Client: The target is the RNA polymerase sigma factor 70 region 4 type 2 domain-containing protein from Phytohabitans houttuyneae.

Target sequence: MVSSEGGPCGSDPDEAACSDFAEFYTSTVRHTLRAIRSLAGDNDTAREAVQEAYVRILMIWPRRNTLPAEDNLRYTIVTARNVVLDGFRRDRRSVKFDEDSQVGEDDPNLVAVLEEMSLMCAVRALIDKWPERRRAVAIMYLLEGHDYAEIASRLDMAQSTVRSHVGKARDVLKPYLQRMEELDAEKGGRST

Starting minibinder: VKLSRRRLAAARREFDAIVRPASDDMLDQLMELVDQALGRGTRDARRWKRYLRMFRPMSRREAIPAAKGLFFMFKVEFAADD

Predicted structure:
Amino acid sequence: MVSSEGGPCGSDPDEAACSDFAEFYTSTVRHTLRAIRSLAGDNDTAREAVQEAYVRILMIWPRRNTLPAEDNLRYTIVTARNVVLDGFRRDRRSVKFDEDSQVGEDDPNLVAVLEEMSLMCAVRALIDKWPERRRAVAIMYLLEGHDYAEIASRLDMAQSTVRSHVGKARDVLKPYLQRMEELDAEKGGRST
Amino acid sequence: VKLSRRRLAAARREFDAIVRPASDDMLDQLMELVDQALGRGTRDARRWKRYLRMFRPMSRREAIPAAKGLFFMFKVEFAADD
Repeated sequence: MVSSEGGPCGSDPDEAACSDFAEFYTSTVRHTLRAIRSLAGDNDTAREAVQEAYVRILMIWPRRNTLPAEDNLRYTIVTARNVVLDGFRRDRRSVKFDEDSQVGEDDPNLVAVLEEMSLMCAVRALIDKWPERRRAVAIMYLLEGHDYAEIASRLDMAQSTVRSHVGKARDVLKPYLQRMEELDAEKGGRST
Repeated sequence: VKLSRRRLAAARREFDAIVRPASDDMLDQLMELVDQALGRGTRDARRWKRYLRMFRPMSRREAIPAAKGLFFMFKVEFAADD
């Protein structure tokens, strides 16, 4: 029996970086919002603070995009907290701050979210090294969800050529794609 | 998330169409797009234009990827579902 826990799909999400800002944002923004909703007191305050936090980390993204994704998420949550608190000072509001609402670090969904994000970032990093045409097909099909006809039209390729590129990409990315499917099922996204 | 990624693909094409011809006034064109999408003078339009103005001190090399990231956030936040 082979013990191969160090495969790319089994990596600890705490140690993996996510260098793609769009993947980082889309994978983590709901968690950040939940993490500060109680402090913010209403949805609009929370949404605006979260938006500003992501703008601030975006401005320094070239310096942070090689850090572990969990570190960047923690940074973003702290930044959003500070935006909320600064707003309260500016408005001179009394803040009822519950001592129990320090940091929502024990969210069981967080581990799955970070792992899925790390897998997507790893897939993107692998694809980014491919020749231009293979890379474009893989991005459009596997990451962006376009069908063969759309890809063939936009890249000026025969559909059979698109299908061949997708097949090669699936073969290389198979362990990552399988792990993403497992995570989707674990999150209660069962489709029976 | 499939829908999110489709929106990102569309946003990438739209951003490239803005940046390619507008080499020195990219941020101003993006601010005009914000006004067109959200309504001039609205709270949201003013806030997102403020974010774009935060990129003005950056060199163009630095500002393009930052503006692209912000544009993706904008499209995810305000793109119509369906």

All structures and binding effects here are computed, not measured.

The first candidate is M54R+V76Q. Binder M54 rests against target V55 and M59, and V76 against target Y25. Does it gain or lose affinity?

Consultant: It gains predicted affinity and becomes the working design. Both positions keep their packing, R54 adds a salt bridge to target E52 despite nearby R56, and binder Y51 gains a hydrogen bond to target Q51. Neither substitution can be credited separately.

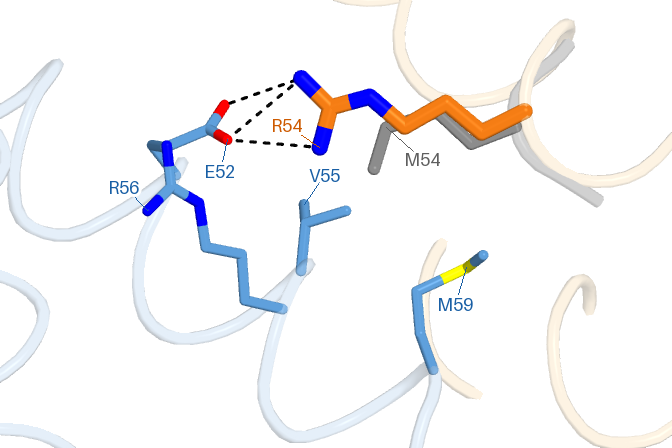
M54R beside target E52, V55, R56 and M59, with old side chains gray, new ones orange and target residues blue. Only one of the repeated predictions is pictured each time, with dashes for its possible hydrogen bonds; the text counts only contacts that most of the models share.

Client: Binder E62 has no steady contact, and P65 grazes target L58. Does E62H+P65E leave binding unchanged?

Consultant: No, predicted binding falls sharply. H62 hydrogen-bonds to the target backbone at L58 and M59, and E65 meets target W61 but approaches D20. The binder shifts, losing its R47 salt bridge to target E48. Repulsion between the acids may contribute.

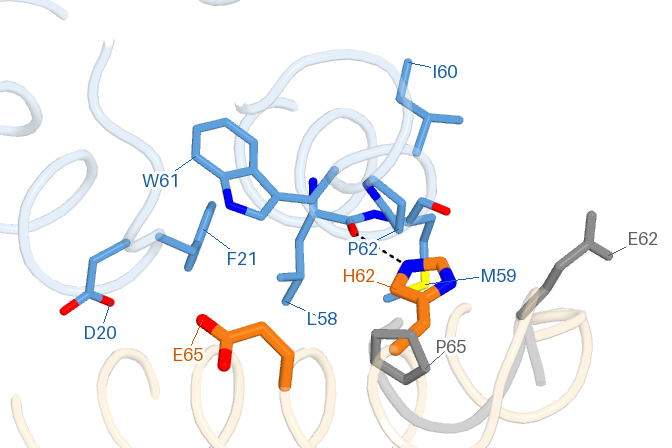
E62H+P65E near target D20, L58, M59, W61 and P62.

Client: Binder R12 pairs with target D20 but sits near R124, while F72 lies against target A22, Y25 and T26. How does R12Q+F72H stack up?

Consultant: Ahead in predicted binding, so both carry forward. The pose shifts and Q12 has no steady contact. H72 hydrogen-bonds to target T26 and the A22 backbone, and binder Q76 also bonds to T26. A ring that both packs and donates hydrogen bonds plausibly suits this patch, though R12Q may contribute.

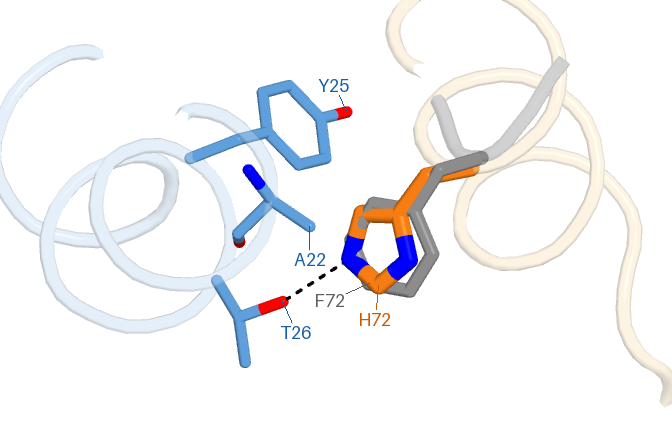
F72H beside target A22, Y25 and T26.

Client: Binder F55 contacts target M59, while E77 pairs with target R47 and hydrogen-bonds to Q51. What would you expect from F55V+E77K?

Consultant: Probably much weaker binding, with no reliable placement predicted. Valine has less reach, and lysine would face a positive arginine; either could be responsible.

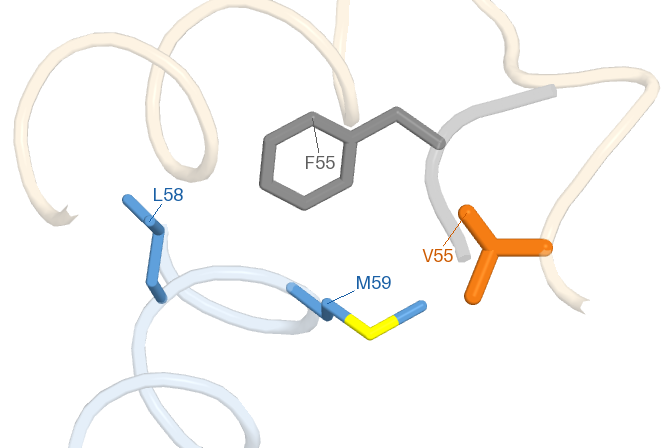
F55V overlaid on the earlier pose, near target L58 and M59.

Client: Binder R54 pairs with target E52 and touches M59; K75 has no steady partner. Does R54M+K75Q gain or lose affinity?

Consultant: Neither, by prediction, so the working design stays. M54 packs against target V55 and M59, and Q75 remains free. Binder R50 now pairs with target E52, perhaps compensating.

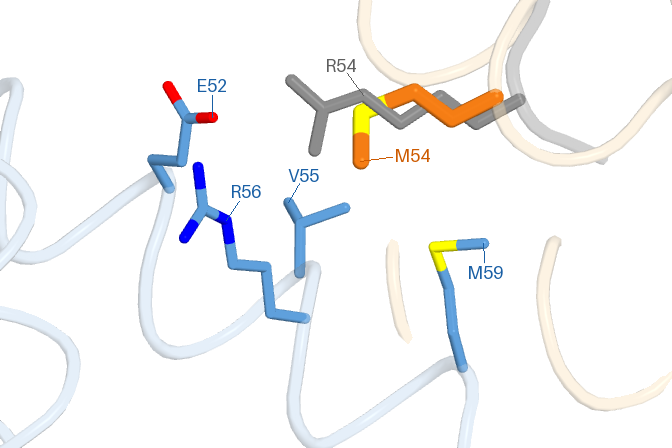
R54M beside target E52, V55, R56 and M59.

Client: Binder R47 pairs with target E48, and Y51 hydrogen-bonds to target Q51 and touches V55. Does R47Y+Y51E leave binding unchanged?

Consultant: No, modelled binding drops steeply. Y47 rests on target Q51 without the salt bridge, while E51 sits near target E52. Trading a packed ring for a repelled acid is a likely cost.

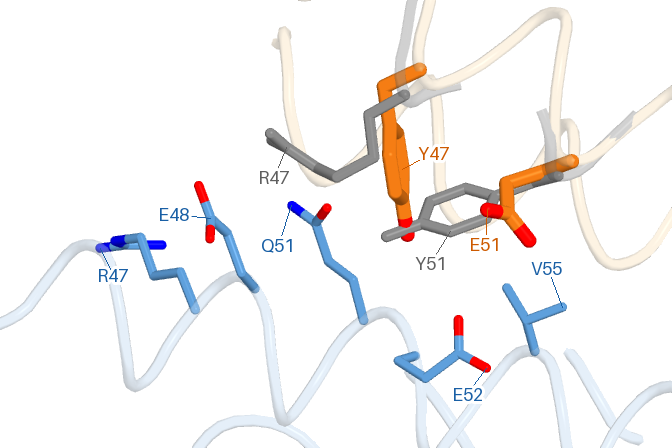
R47Y+Y51E near target R47, E48, Q51, E52 and V55.

Client: Binder R43 also pairs with target E48, and Q76 contacts target Y25 and T26. How does R43W+Q76E compare?

Consultant: Far behind in the predictions, without a dependable pose. Tryptophan cannot form the salt bridge, and glutamate puts charge against a neutral patch, but their effects are inseparable here.

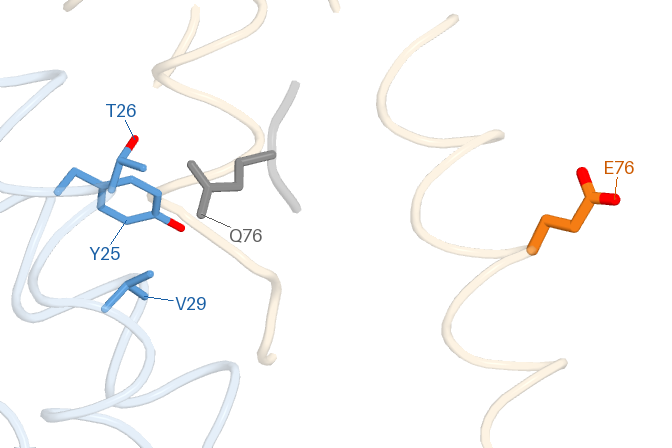
Q76E overlaid on the earlier pose, near target Y25, T26 and V29.

Client: What might K75A+Q76T do, changing the unengaged binder K75 and the Q76 that bonds to target T26?

Consultant: Probably little to affinity, and it is not adopted. A75 stays free, and T76 keeps only target Y25, suggesting this bond to T26 is dispensable.

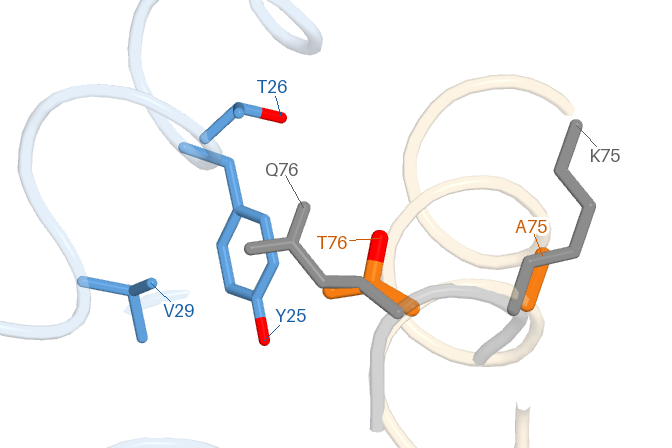
K75A+Q76T, with target Y25, T26 and V29.

Client: Binder W48 leans on target Q51, and the loop residue M58 on target M59. Does W48F+M58I gain or lose affinity?

Consultant: It loses heavily in prediction, and no convincing complex emerges. Phenylalanine lacks tryptophan's hydrogen-bond donor, and branched isoleucine may fit worse than flexible methionine, but the cause is unresolved.

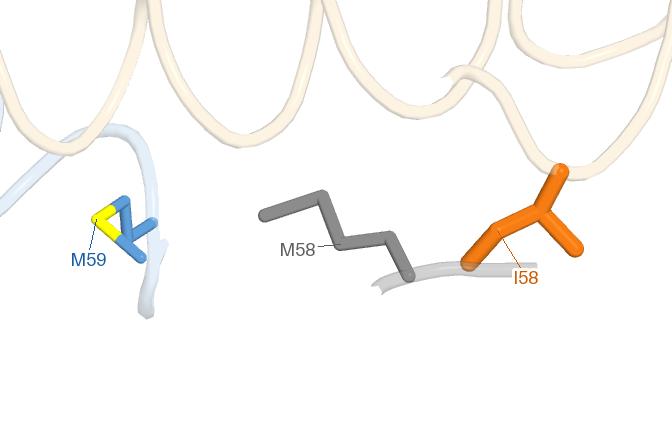
M58I overlaid on the earlier pose, beside target M59.

Client: Does W48Y+R54M, altering those binder contacts with target Q51 and E52, leave binding unchanged?

Consultant: Yes, about unchanged as modelled, so we keep the working design. Y48 hydrogen-bonds to target Q51 as binder Y51 loses that bond. M54 meets target V55 and M59, and binder R50 again takes E52. These exchanges may balance out.

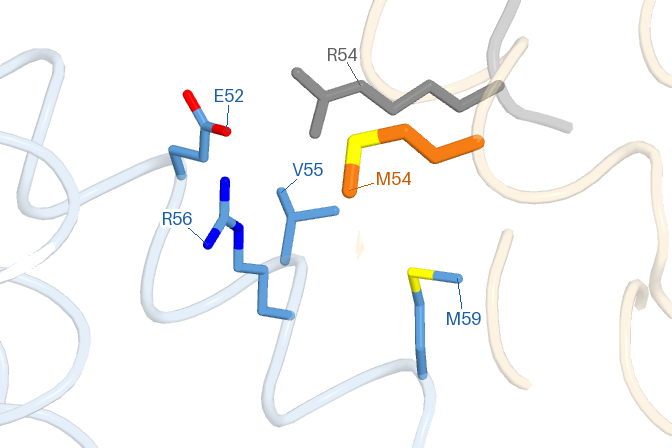
R54M with target E52, V55, R56 and M59.

Client: R54M+Q76V restores two starting residues, giving up bonds to target E52 and T26. How does it stack up?

Consultant: Roughly level in predicted binding, and not adopted. M54 packs against target V55 and M59, and V76 against Y25. The first candidate's advantage apparently fades once binder Q12 and H72 are present.

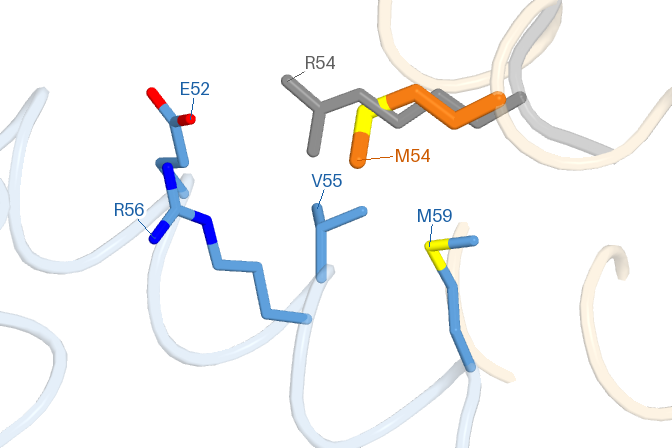
R54M near target E52, V55, R56 and M59.

Client: Binder R54 and E77 form salt bridges with target E52 and R47, respectively. What would R54L+E77H do?

Consultant: Probably weaken binding. L54 keeps target M59, and H77 still bonds to target Q51, but both bridges go, although binder R50 picks up E52. Since methionine is tolerated at 54, I suspect the lost acid at 77, without excluding leucine's shape.

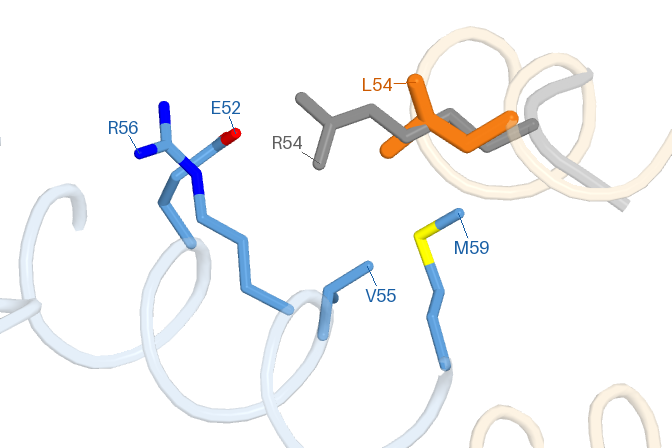
R54L beside target E52, V55, R56 and M59.

Client: Binder R47 pairs with target E48, and H72 engages target A22, Y25 and T26. Does R47Q+H72W gain or lose affinity?

Consultant: Neither, as computed, so nothing carries forward. Q47 only brushes target Q51, and binder Q76 loses T26. W72 preserves histidine's packing and both hydrogen bonds, suggesting that either ring serves and that this salt bridge is optional.

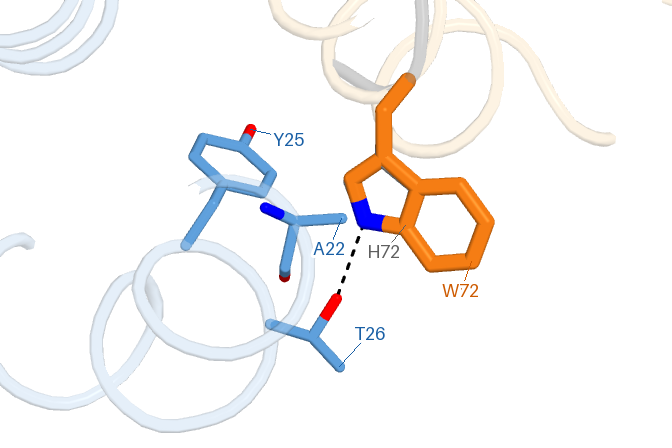
H72W beside target A22, Y25 and T26, with the old binder overlaid on the new pose.

Client: Binder Y51 contacts target Q51 and V55, and M58 contacts target M59. Does Y51F+M58K leave binding unchanged?

Consultant: No, predicted binding falls a long way. Neither new residue holds a steady contact, the binder moves, and its H72 and Q76 each lose a hydrogen bond. Removing the hydroxyl or putting charge beside nonpolar M59 could be responsible.

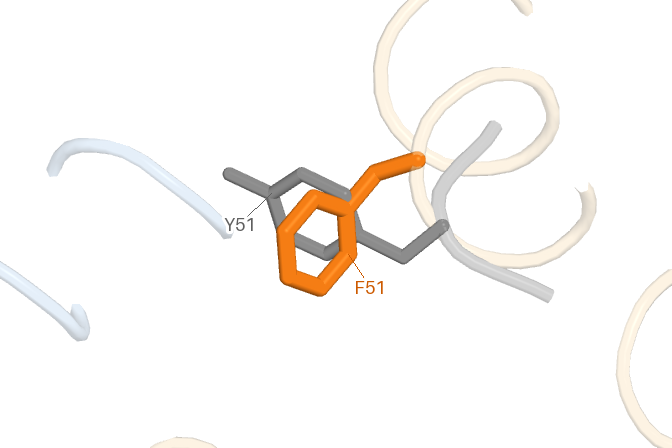
Y51F with the old binder overlaid on the new pose, and no target residue close enough to draw.

Client: Binder L70 grazes target V55 and L58, while Q76 touches target Y25 and T26. How does L70H+Q76N compare?

Consultant: Far behind, with no trustworthy pose predicted. Position 76 tolerates threonine and valine, so a polar histidine near hydrophobic residues is my suspect, though asparagine is not cleared.

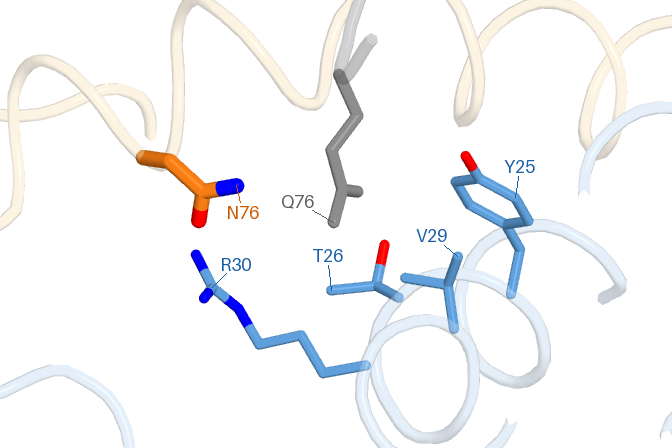
Q76N overlaid on the earlier pose, near target Y25, T26, V29 and R30.

Client: Binder A66 skims target L58, and M73 nestles against target F21, Y25 and Y54. What would you expect from A66Y+M73L?

Consultant: Probably much weaker binding. Y66 reaches target L58, M59 and P62, and L73 adds V55, yet binder H72 and Q76 lose their hydrogen bonds. Extra bulk or branching may disturb their seating.

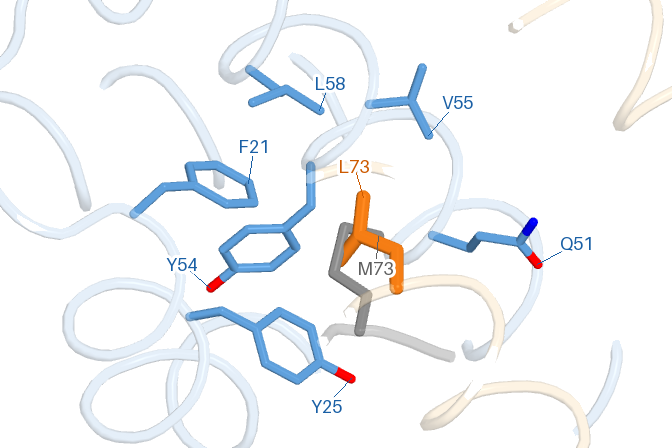
M73L among target F21, Y25, Q51, Y54, V55 and L58.

Client: Which design is best overall?

Consultant: The one carrying R12Q+M54R+F72H+V76Q, predicted to bind far better than the start, with a confidently modelled interface.

Final sequence: VKLSRRRLAAAQREFDAIVRPASDDMLDQLMELVDQALGRGTRDARRWKRYLRRFRPMSRREAIPAAKGLFHMFKQEFAADD

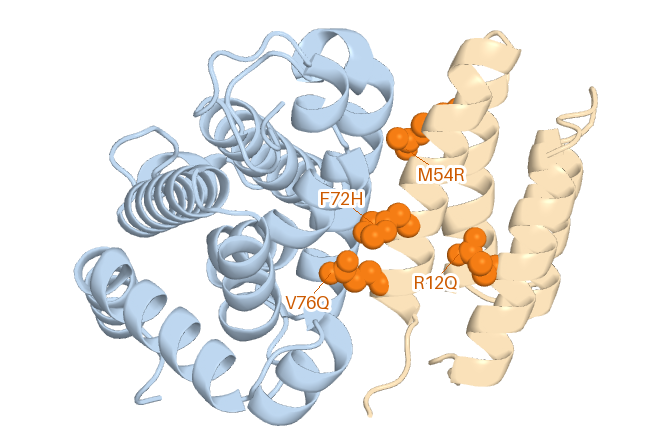
The final complex, with the target pale blue, the binder pale orange and changed side chains as orange spheres.

Client: What does this target want from a binder?

Consultant: The predictions favor nonpolar packing bordered by polar contacts, mainly from the binder's third and fourth helices. Keep binder M73 against target F21, Y25 and Y54, and F55 and M58 against target M59. At binder 72, histidine or tryptophan can pack while bonding to target A22 and T26. Binder Y51 and tryptophan or tyrosine at 48 suit target Q51, while binder E77 and R43 complement target R47 and E48.

Binder 54 accepts arginine or methionine, 76 accepts glutamine, threonine or valine, and 47 and 75 have some latitude. Avoid acids facing target E52 or D20, positive charge facing target R47 or M59, bulk at binder 66 and polarity at 70. These cautions come from paired substitutions, so each individual attribution is an inference.